# Minibinder mutations against a Turicimonas muris LysR substrate-binding domain-containing protein

The target was a LysR substrate-binding domain-containing protein from Turicimonas muris.

Target sequence: MPFFKNLKKIAPNVTLLAESASTAYELKDKVLKNELDLAISFNCGDYPHPLSTYPLDSEPLVLAVGGSVKIEENAFKLVHNKINLPFISADLSGGPSKFFLRHLSQLGIVFENQMQVGSSEAVLSLLRNNCGFAYVFESRCAEEIRSGQVKILPTLLGDVDLGILLLKNKTHTETPAISLMSKLIISTLQNRRLERNHFIERTCLMKRKKF

Starting binder sequence: SSSSTTSLAADGLSATATATDDIDDDGRRRYELDIILTIEDDGKRRVYYVLIIIILSDDGSVIVAVAIRLESQ

The two are predicted to dock like this:
């Protein structure tokens, strides 16, 4: 990884411990097999014993379309509706799009086709160009939502947050250092979420005054 | 834009962690944890600086990077 190579040149006493990008399914399996002591993972459900989960944070997921797309606001709330737009995704296996696609399937909602693209930036570019719809983190589109280049549509899922968890294996003996580190990670990230949510709630209350 | 600081101690170990988060240029949530870990063993004290970077990718992956440096004394 280029970042860690450069860090060693600047701070030669650094011992690097790096983990590659991993999906929730991979992380769950590695913790079950005791290949990892700790994992930070998206919630993928089904955490059987001996797995322990500790909530850290969450990210809002939204249904996004291009700002100039002609579509009824309730189009994704109408059972058996037909969406004349492609679904755009950059998901790896097990990403959040599968939950949304399952939801659409359960409602009998059909769409034109699926467009798999190579990056999340490509998803956003296609959205800005009114080429389809996507199910993405709200944070991905925040500036485009403000400018009107992208708009959010409601679904029968309502407001959805994807959880981020710390995973442990209860049968694995922890060293005191690992126990301390896990407590620090949990406490600091939960505090960041609480501080962020408090700011959002105050801002939303002030914005509720409409003409 | 703020940070969170937590201090914990147990059995010859103490640590202070400062965490921040932002949205990176690719629209991903990024956490940075700066940790000072002090270990006392047999009257000897060692201080480690630990950096943890966590990136939440909207493709369904999590990226974690860790760097550790021992204080020179």
């Amino acid at each position: 990884m280029p970042f860690f190579k450069n860090l060693k040149k600047i701070a030669p006493n650094v011992t690097l411990l790096a983990e590659s990008a991993s999906t929730a399914y991979e992380l769950k399996d590695k913790v079950l097999k005791n290949e990892l002591d700790l994992a930070i993972s998206f919630n993928c459900g089904d955490y059987p014993h001996p797995l322990s989960t500790y909530p850290l944070d969450s990210e809002p997921l939204v249904l996004a379309v291009g700002g100039s797309v002609k579509i009824e606001e309730n189009a994704f709330k109408l059972v058996h509706n037909k969406i004349n737009l492609p679904f755009i995704s950059a998901d790896l296996s097990g990403g959040p799009s599968k939950f949304f696609l399952r939801h659409l399937s359960q409602l009998g909602i059909v769409f034109e086709n699926q467009m798999q693209v190579g990056s999340s930036e490509a998803v956003l570019s296609l959205l800005r160009n009114n080429c389809g719809f996507a199910y993405v983190f709200e944070s991905r589109c925040a500036e485009e939502i403000r400018s009107g280049q992208v708009k959010i549509l409601p679904t029968l899922l309502g407001d959805v947050d994807l959880g981020i968890l710390l995973l442990k294996n209860k049968t694995h003996t922890e060293t005191p250092a690992i126990s301390l580190m896990s407590k620090l990670i949990i406490s600091t990230l939960q505090n960041r979420r609480l501080e962020r949510n408090h700011f959002i709630e105050r801002t939303c209350l002030m914005k509720r005054k409409k003409f | 834009s703020s940070s969170s600081t937590t201090s914990l101690a147990a059995d010859g170990l103490s640590a202070t962690a400062t965490a921040t988060d932002d949205i990176d240029d690719d629209g991903r949530r990024r956490y940075e944890l700066d940790i000072i870990l002090t270990i006392e063993d047999d009257g000897k004290r060692r201080v480690y600086y630990v950096l943890i970077i966590i990136i939440l990718s909207d493709d369904g992956s999590v990226i974690v990077a860790v760097a550790i440096r021992l204080e020179s004394q």

All structures and outcomes were computed rather than measured, with each effect judged by comparing predicted interfaces.

## Round 1: Ser3Asn and Ser4Asp

Ser3Asn and Ser4Asp, in the binder's first strand, lowered predicted affinity. Ser4 had rested against target Arg192 and hydrogen-bonded to target Glu195, whereas Asp4 formed a salt bridge with that arginine. Position 3 lost its marginal contacts. An acid near the target's glutamate may have offset the new bridge. The starting design remained the parent sequence.

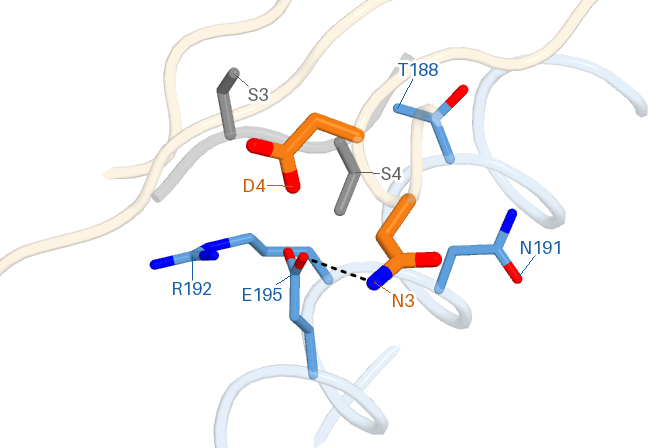
Ser3Asn and Ser4Asp near target Arg192 and Glu195, with old side chains gray, new ones orange and target residues blue. The close-ups each come from a single predicted structure, whose polar contacts are dashed; the text follows the consensus of the predictions, so the two can differ.

## Round 2: Ala17Lys and Arg29Tyr

With Ala17Lys and Arg29Tyr, predicted affinity fell sharply. Ala17, in the binder's second strand, had touched target Leu184, and Arg29, in the third, had paired with target Glu59. The variant could not be placed reliably, so its contacts were unknown. Either a charge beside the leucine or the loss of the salt bridge could have been responsible.

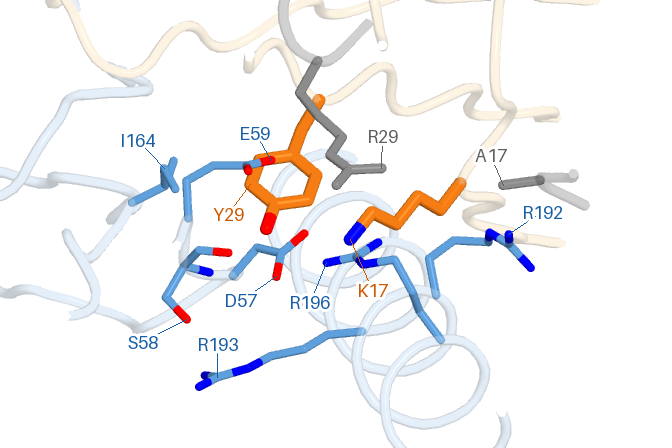
Ala17Lys and Arg29Tyr laid onto the parent's pose, with target Asp57, Glu59, Arg192 and Arg196.

## Round 3: Asp21Tyr and Ala65Leu

Asp21Tyr and Ala65Leu caused a large decrease in predicted affinity, and no dependable complex emerged. Tyrosine lacked the charge that had let second-strand Asp21 bridge target Arg192 and Arg196. Binder Ala65, in the fifth strand, had made no stable contact, although a bulkier leucine might have crowded the interface.

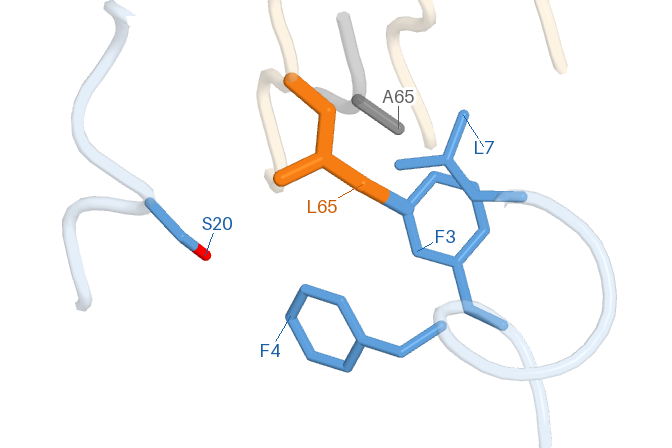
Ala65Leu with target Phe3, Phe4, Leu7 and Ser20.

## Round 4: Ala19Ser and Asp21Leu

Predicted affinity fell steeply with Ala19Ser and Asp21Leu, and the binding geometry became uncertain. Binder Ala19 had sat against Thr188 and Arg192 on a target helix. Serine made that spot more polar, while leucine removed the neighboring acid, again suggesting that the target's arginines needed a negative partner.

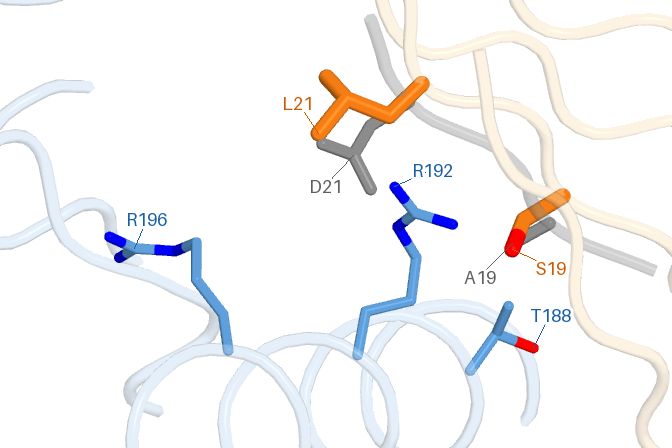
Ala19Ser and Asp21Leu beside target Thr188, Arg192 and Arg196.

## Round 5: Asp21Ile and Ile54Tyr

Combining Asp21Ile with Ile54Tyr greatly decreased predicted affinity. The acid at binder position 21 was gone again, and a large, polar-tipped ring replaced the fourth-strand isoleucine that had met target Ile40. Without a trustworthy pose, lost charge pairing and crowding were both only possible explanations.

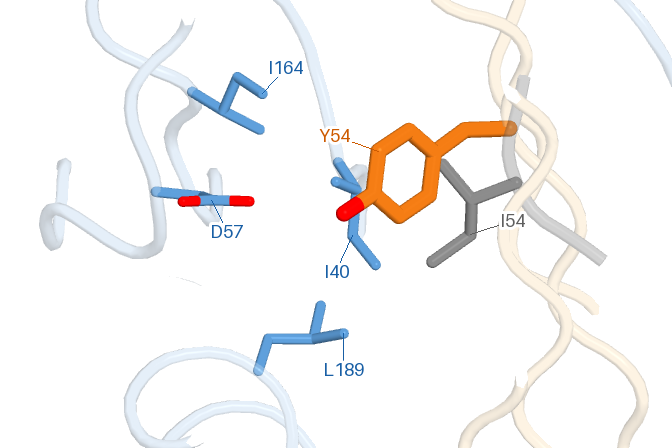
Ile54Tyr among target Ile40, Asp57, Ile164 and Leu189.

## Round 6: Ala17Gln and Leu33Glu

A large fall in predicted affinity followed Ala17Gln and Leu33Glu, with the binder's placement unresolved. Binder Ala17 and Leu33 had covered a nonpolar helix face made of target Leu184, Ile185 and Leu189. Burying an amide or an acid there would probably strip away its water without offering a polar partner. The parent sequence was still the starting design.

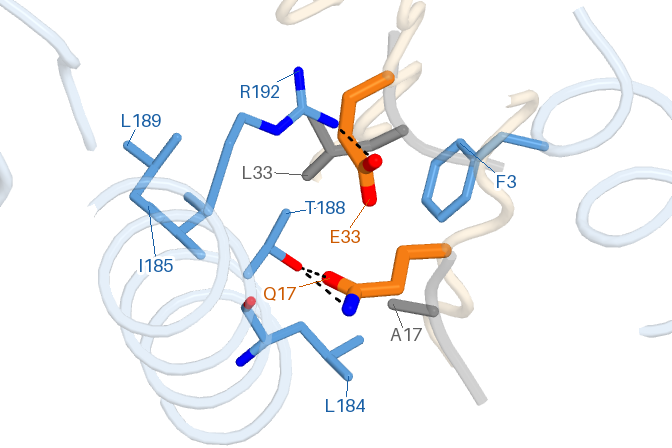
Ala17Gln and Leu33Glu with target Leu184, Ile185, Thr188 and Leu189.

## Round 7: Leu37Phe and Leu70Glu

Leu37Phe and Leu70Glu increased predicted affinity. In the binder's third strand, Leu37 had only grazed target Leu180, while the larger phenylalanine settled against it. Fifth-strand Glu70 lost the leucine's faint contact with target Asn13, and binder Gly27 gained a backbone hydrogen bond to target Ser139. Fuller hydrophobic packing was a plausible cause, though the mutations were not tested separately. Both entered the parent sequence.

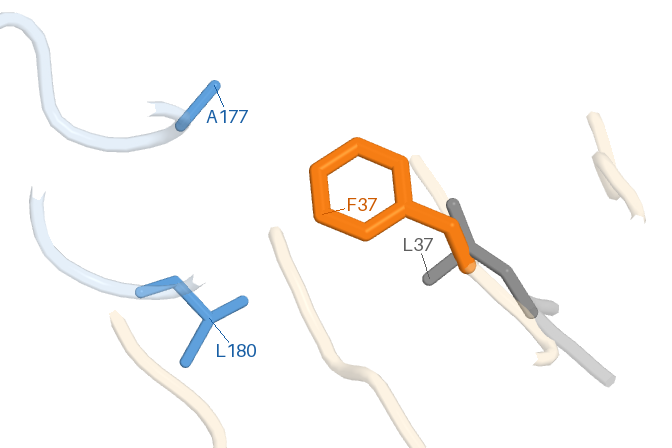
Leu37Phe beside target Ala177 and Leu180.

## Round 8: Ala19Leu, Asp26Arg and Ser57Asp

Predicted affinity rose with Ala19Leu, Asp26Arg and Ser57Asp. Binder Leu19 kept the contacts with target Thr188 and Arg192 and also reached Leu189. In a binder loop, Asp26 had scarcely met target Arg140, whereas Arg26 hydrogen-bonded to it through the backbone and lay against target Glu121. Binder Ser57 had skimmed target Phe42 and Phe137, but its replacement made a hydrogen bond to target Ser120 and a salt bridge with Arg140.

Better filling and better charge matching could each have helped, and all three mutations were carried into the parent sequence.

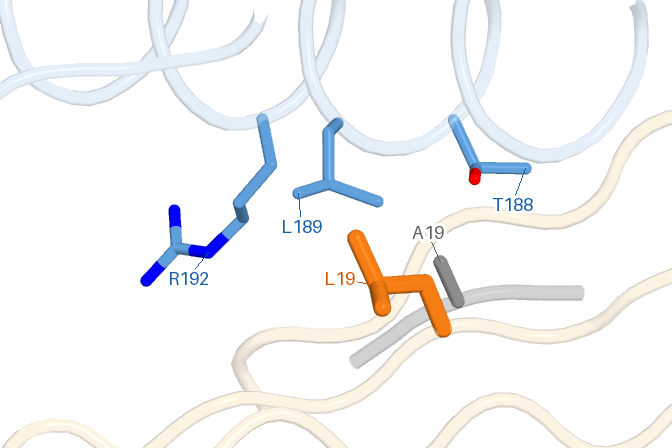
Ala19Leu with target Thr188, Leu189 and Arg192.

## Round 9: Leu8Val and Val62Ile

Leu8Val and Val62Ile left predicted affinity about the same. The shorter binder Val8 lost target Lys183 but retained Leu180 and Leu184. Binder Ile62, like valine, paired its backbone with target Ser22 and contacted Ile40, Ser41 and Phe42. The main nonpolar contacts apparently tolerated these small size changes. Neither mutation was kept.

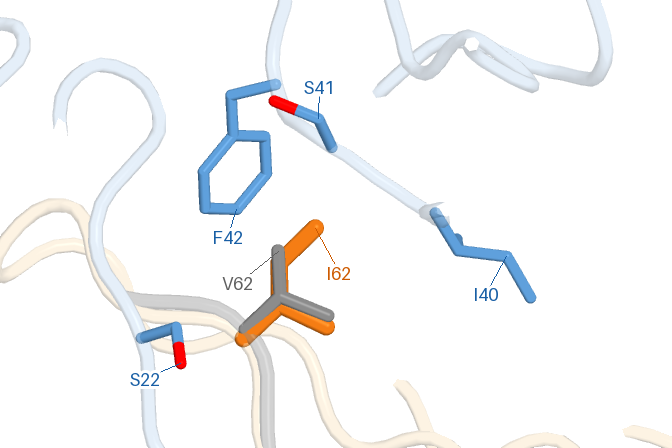
Val62Ile with target Ser22, Ile40, Ser41 and Phe42.

## Round 10: Ile52Leu and Val62Ile

Predicted affinity held roughly steady with Ile52Leu and Val62Ile. Binder position 52, in the fourth strand, traded a glancing contact with target Met181 for packing against Ile185, while position 62 kept its partners. Binder Thr6 lost target Leu184, perhaps balancing the gain. The parent sequence was unchanged.

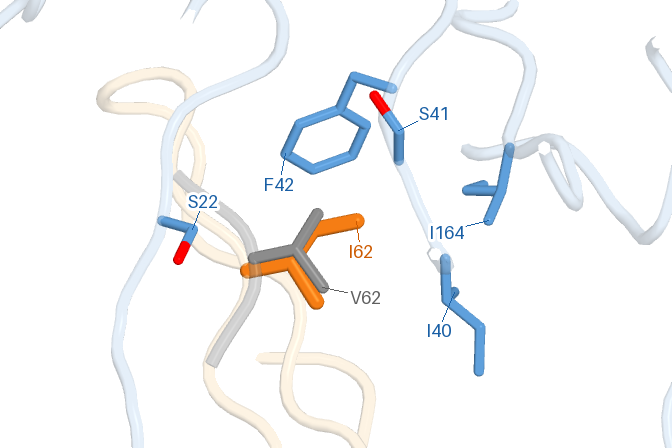
Val62Ile near target Ser22, Ile40, Phe42 and Ile164.

## Round 11: Asp21Glu, Leu56Phe and Asp57Leu

Asp21Glu, Leu56Phe and Asp57Leu sharply decreased predicted affinity. Binder Glu21 still bridged target Arg192 and Arg196, and binder Phe56 kept target Phe42 and Ile164 while adding a backbone hydrogen bond to Arg140. Binder Leu57, however, gave up the polar bonds to target Ser120 and Arg140. That loss seemed the likeliest cause, though binder Gly27 also lost its backbone bond to Arg140 and no mutation was isolated.

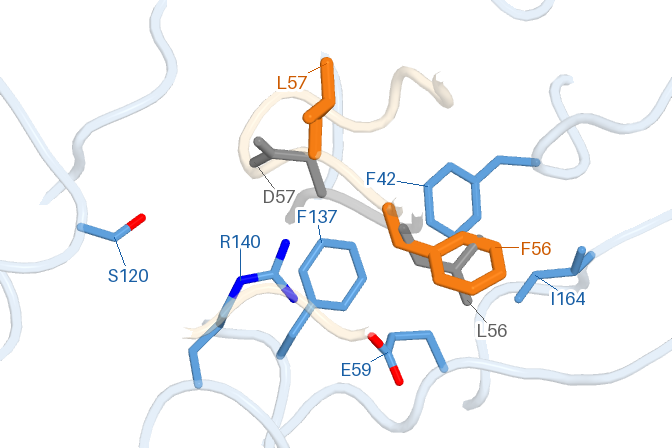
Leu56Phe and Asp57Leu among target Phe42, Ser120, Phe137, Arg140 and Ile164.

## Round 12: Phe37Leu and Leu56Ile

After Phe37Leu and Leu56Ile, predicted affinity fell. In the parent, binder Phe37 had covered target Leu180 and Met181, while leucine only brushed the former. Binder Ile56 kept target Ile164 but lost Phe42, possibly because it branches closer to the backbone. Thinner packing at either site could have explained the fall.

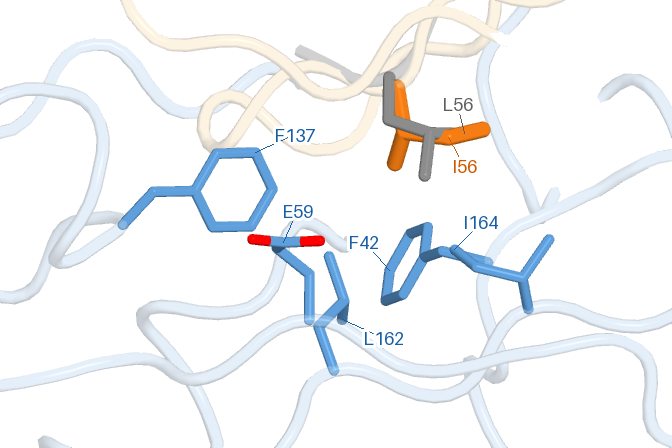
Leu56Ile with target Phe42, Phe137, Leu162 and Ile164.

## Round 13: Ser2Asp and Ile63Trp

Ser2Asp and Ile63Trp made no appreciable difference to predicted affinity. Near the binder's N terminus, Asp2 remained at the fringe of target Arg192 and formed no salt bridge. Fifth-strand Trp63 added target Ser20 to the existing Ala21 contact, with no evident benefit from the extra bulk. Neither was adopted.

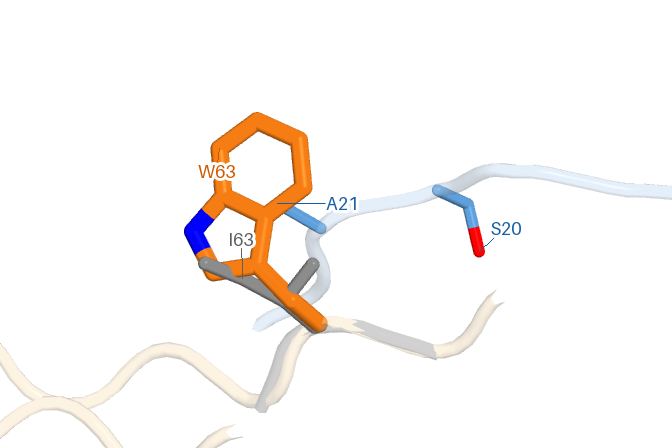
Ile63Trp beside target Ser20 and Ala21.

## Round 14: Ser2Tyr and Leu13Val

Predicted affinity decreased with Ser2Tyr and Leu13Val. Binder Tyr2 lay against target Arg192 and Glu195, where serine had made little contact. Second-strand position 13 switched from target Pro176 to Leu180, and binder Asp59 lost target Ala90. Valine may have been too short to reach the proline, but these mixed changes did not clearly explain the result.

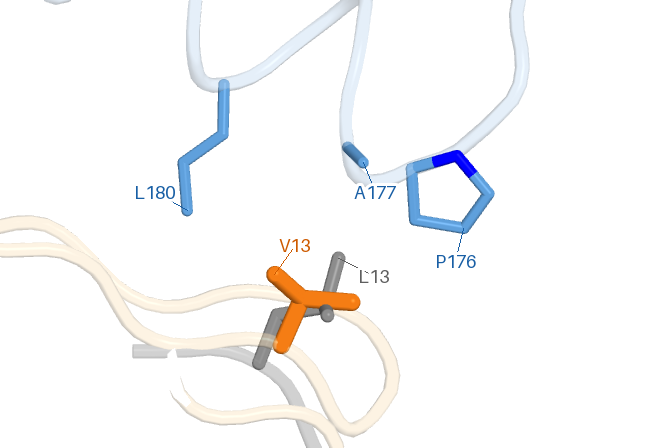
Leu13Val near target Pro176, Ala177 and Leu180.

## Round 15: Tyr31Val and Phe37Leu

Tyr31Val and Phe37Leu brought a steep fall in predicted affinity. Binder Tyr31 had hydrogen-bonded to target Asp57 and leaned on Leu189. Valine had no hydroxyl and hardly reached that leucine. Binder Leu37 again made scant contact with target Leu180, and binder Asp21 lost its bridge to target Arg196. Removing both rings from the third strand probably loosened its fit along the target helix.

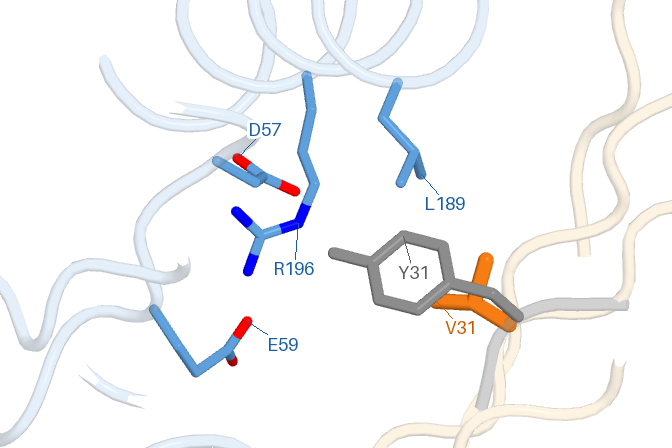
Tyr31Val with target Asp57, Glu59, Leu189 and Arg196.

## Round 16: Phe37Leu, Val50Ile and Ile68Glu

With Phe37Leu, Val50Ile and Ile68Glu, predicted affinity decreased greatly. Binder Ile68 had paired its backbone with target Thr15 and rested on Leu17, and glutamate kept neither interaction. Binder position 50 stayed marginal to target Met181, while position 37 lost its packing again. A charge beside the target's leucine may have frayed the strand pairing, compounding the loss of the ring.

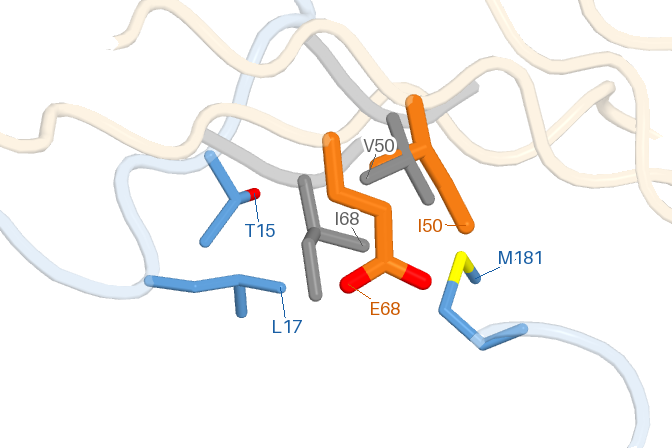
Val50Ile and Ile68Glu with target Thr15, Leu17 and Met181.

## Final design: Ala19Leu, Asp26Arg, Leu37Phe, Ser57Asp and Leu70Glu

The best design was the parent sequence established in round 8, which included the round 7 mutations. Its predicted affinity was far above that of the starting design, and its interface was modelled with confidence.

Final binder sequence: SSSSTTSLAADGLSATATLTDDIDDRGRRRYELDIIFTIEDDGKRRVYYVLIIIILDDDGSVIVAVAIREESQ

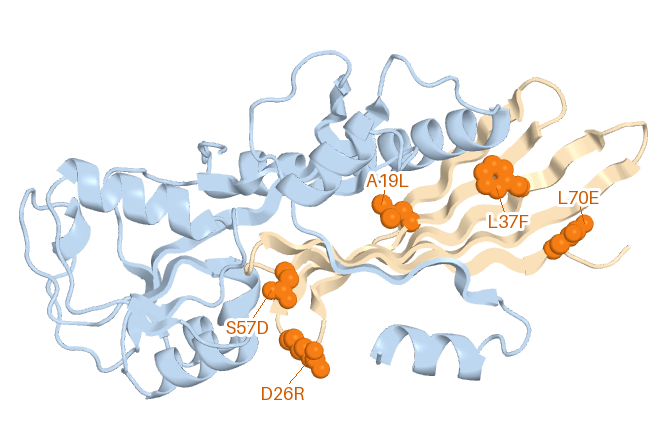
The final complex, with the target pale blue, the binder pale orange and side chains that differ from the start as orange spheres.

## What the predictions favored

Along the target helix from Pro176 to Leu189, the predictions favored a nonpolar binder face made of Leu8, Leu13, Ala17, Leu19, Leu33, Ile35 and Phe37. Binder Tyr31 extended it with a ring that could also hydrogen-bond to target Asp57. Aliphatic side chains at binder positions 54, 56 and 62 suited the patch around target Ile40, Phe42 and Ile164. The binder's fifth strand paired with the target strand from Thr15 to Ser22 through the backbones of Val62, Val64, Val66 and Ile68.

The favored design also set acids against the target's arginines: binder Asp21 against Arg192 and Arg196, and binder Asp57 and Asp58 against Arg140. Binder Arg26 and Arg29 met target Glu121 and Glu59, respectively.

Because mutations always came in groups, preferences at single positions remained inferences. The predictions argued against removing the acid at binder position 21 or 57, placing long polar or charged side chains at 17, 33 or 68, and shrinking the rings at 31 or 37. Conservative swaps at 8, 52 and 62, and extra bulk at 63, appeared tolerated but brought no predicted gain.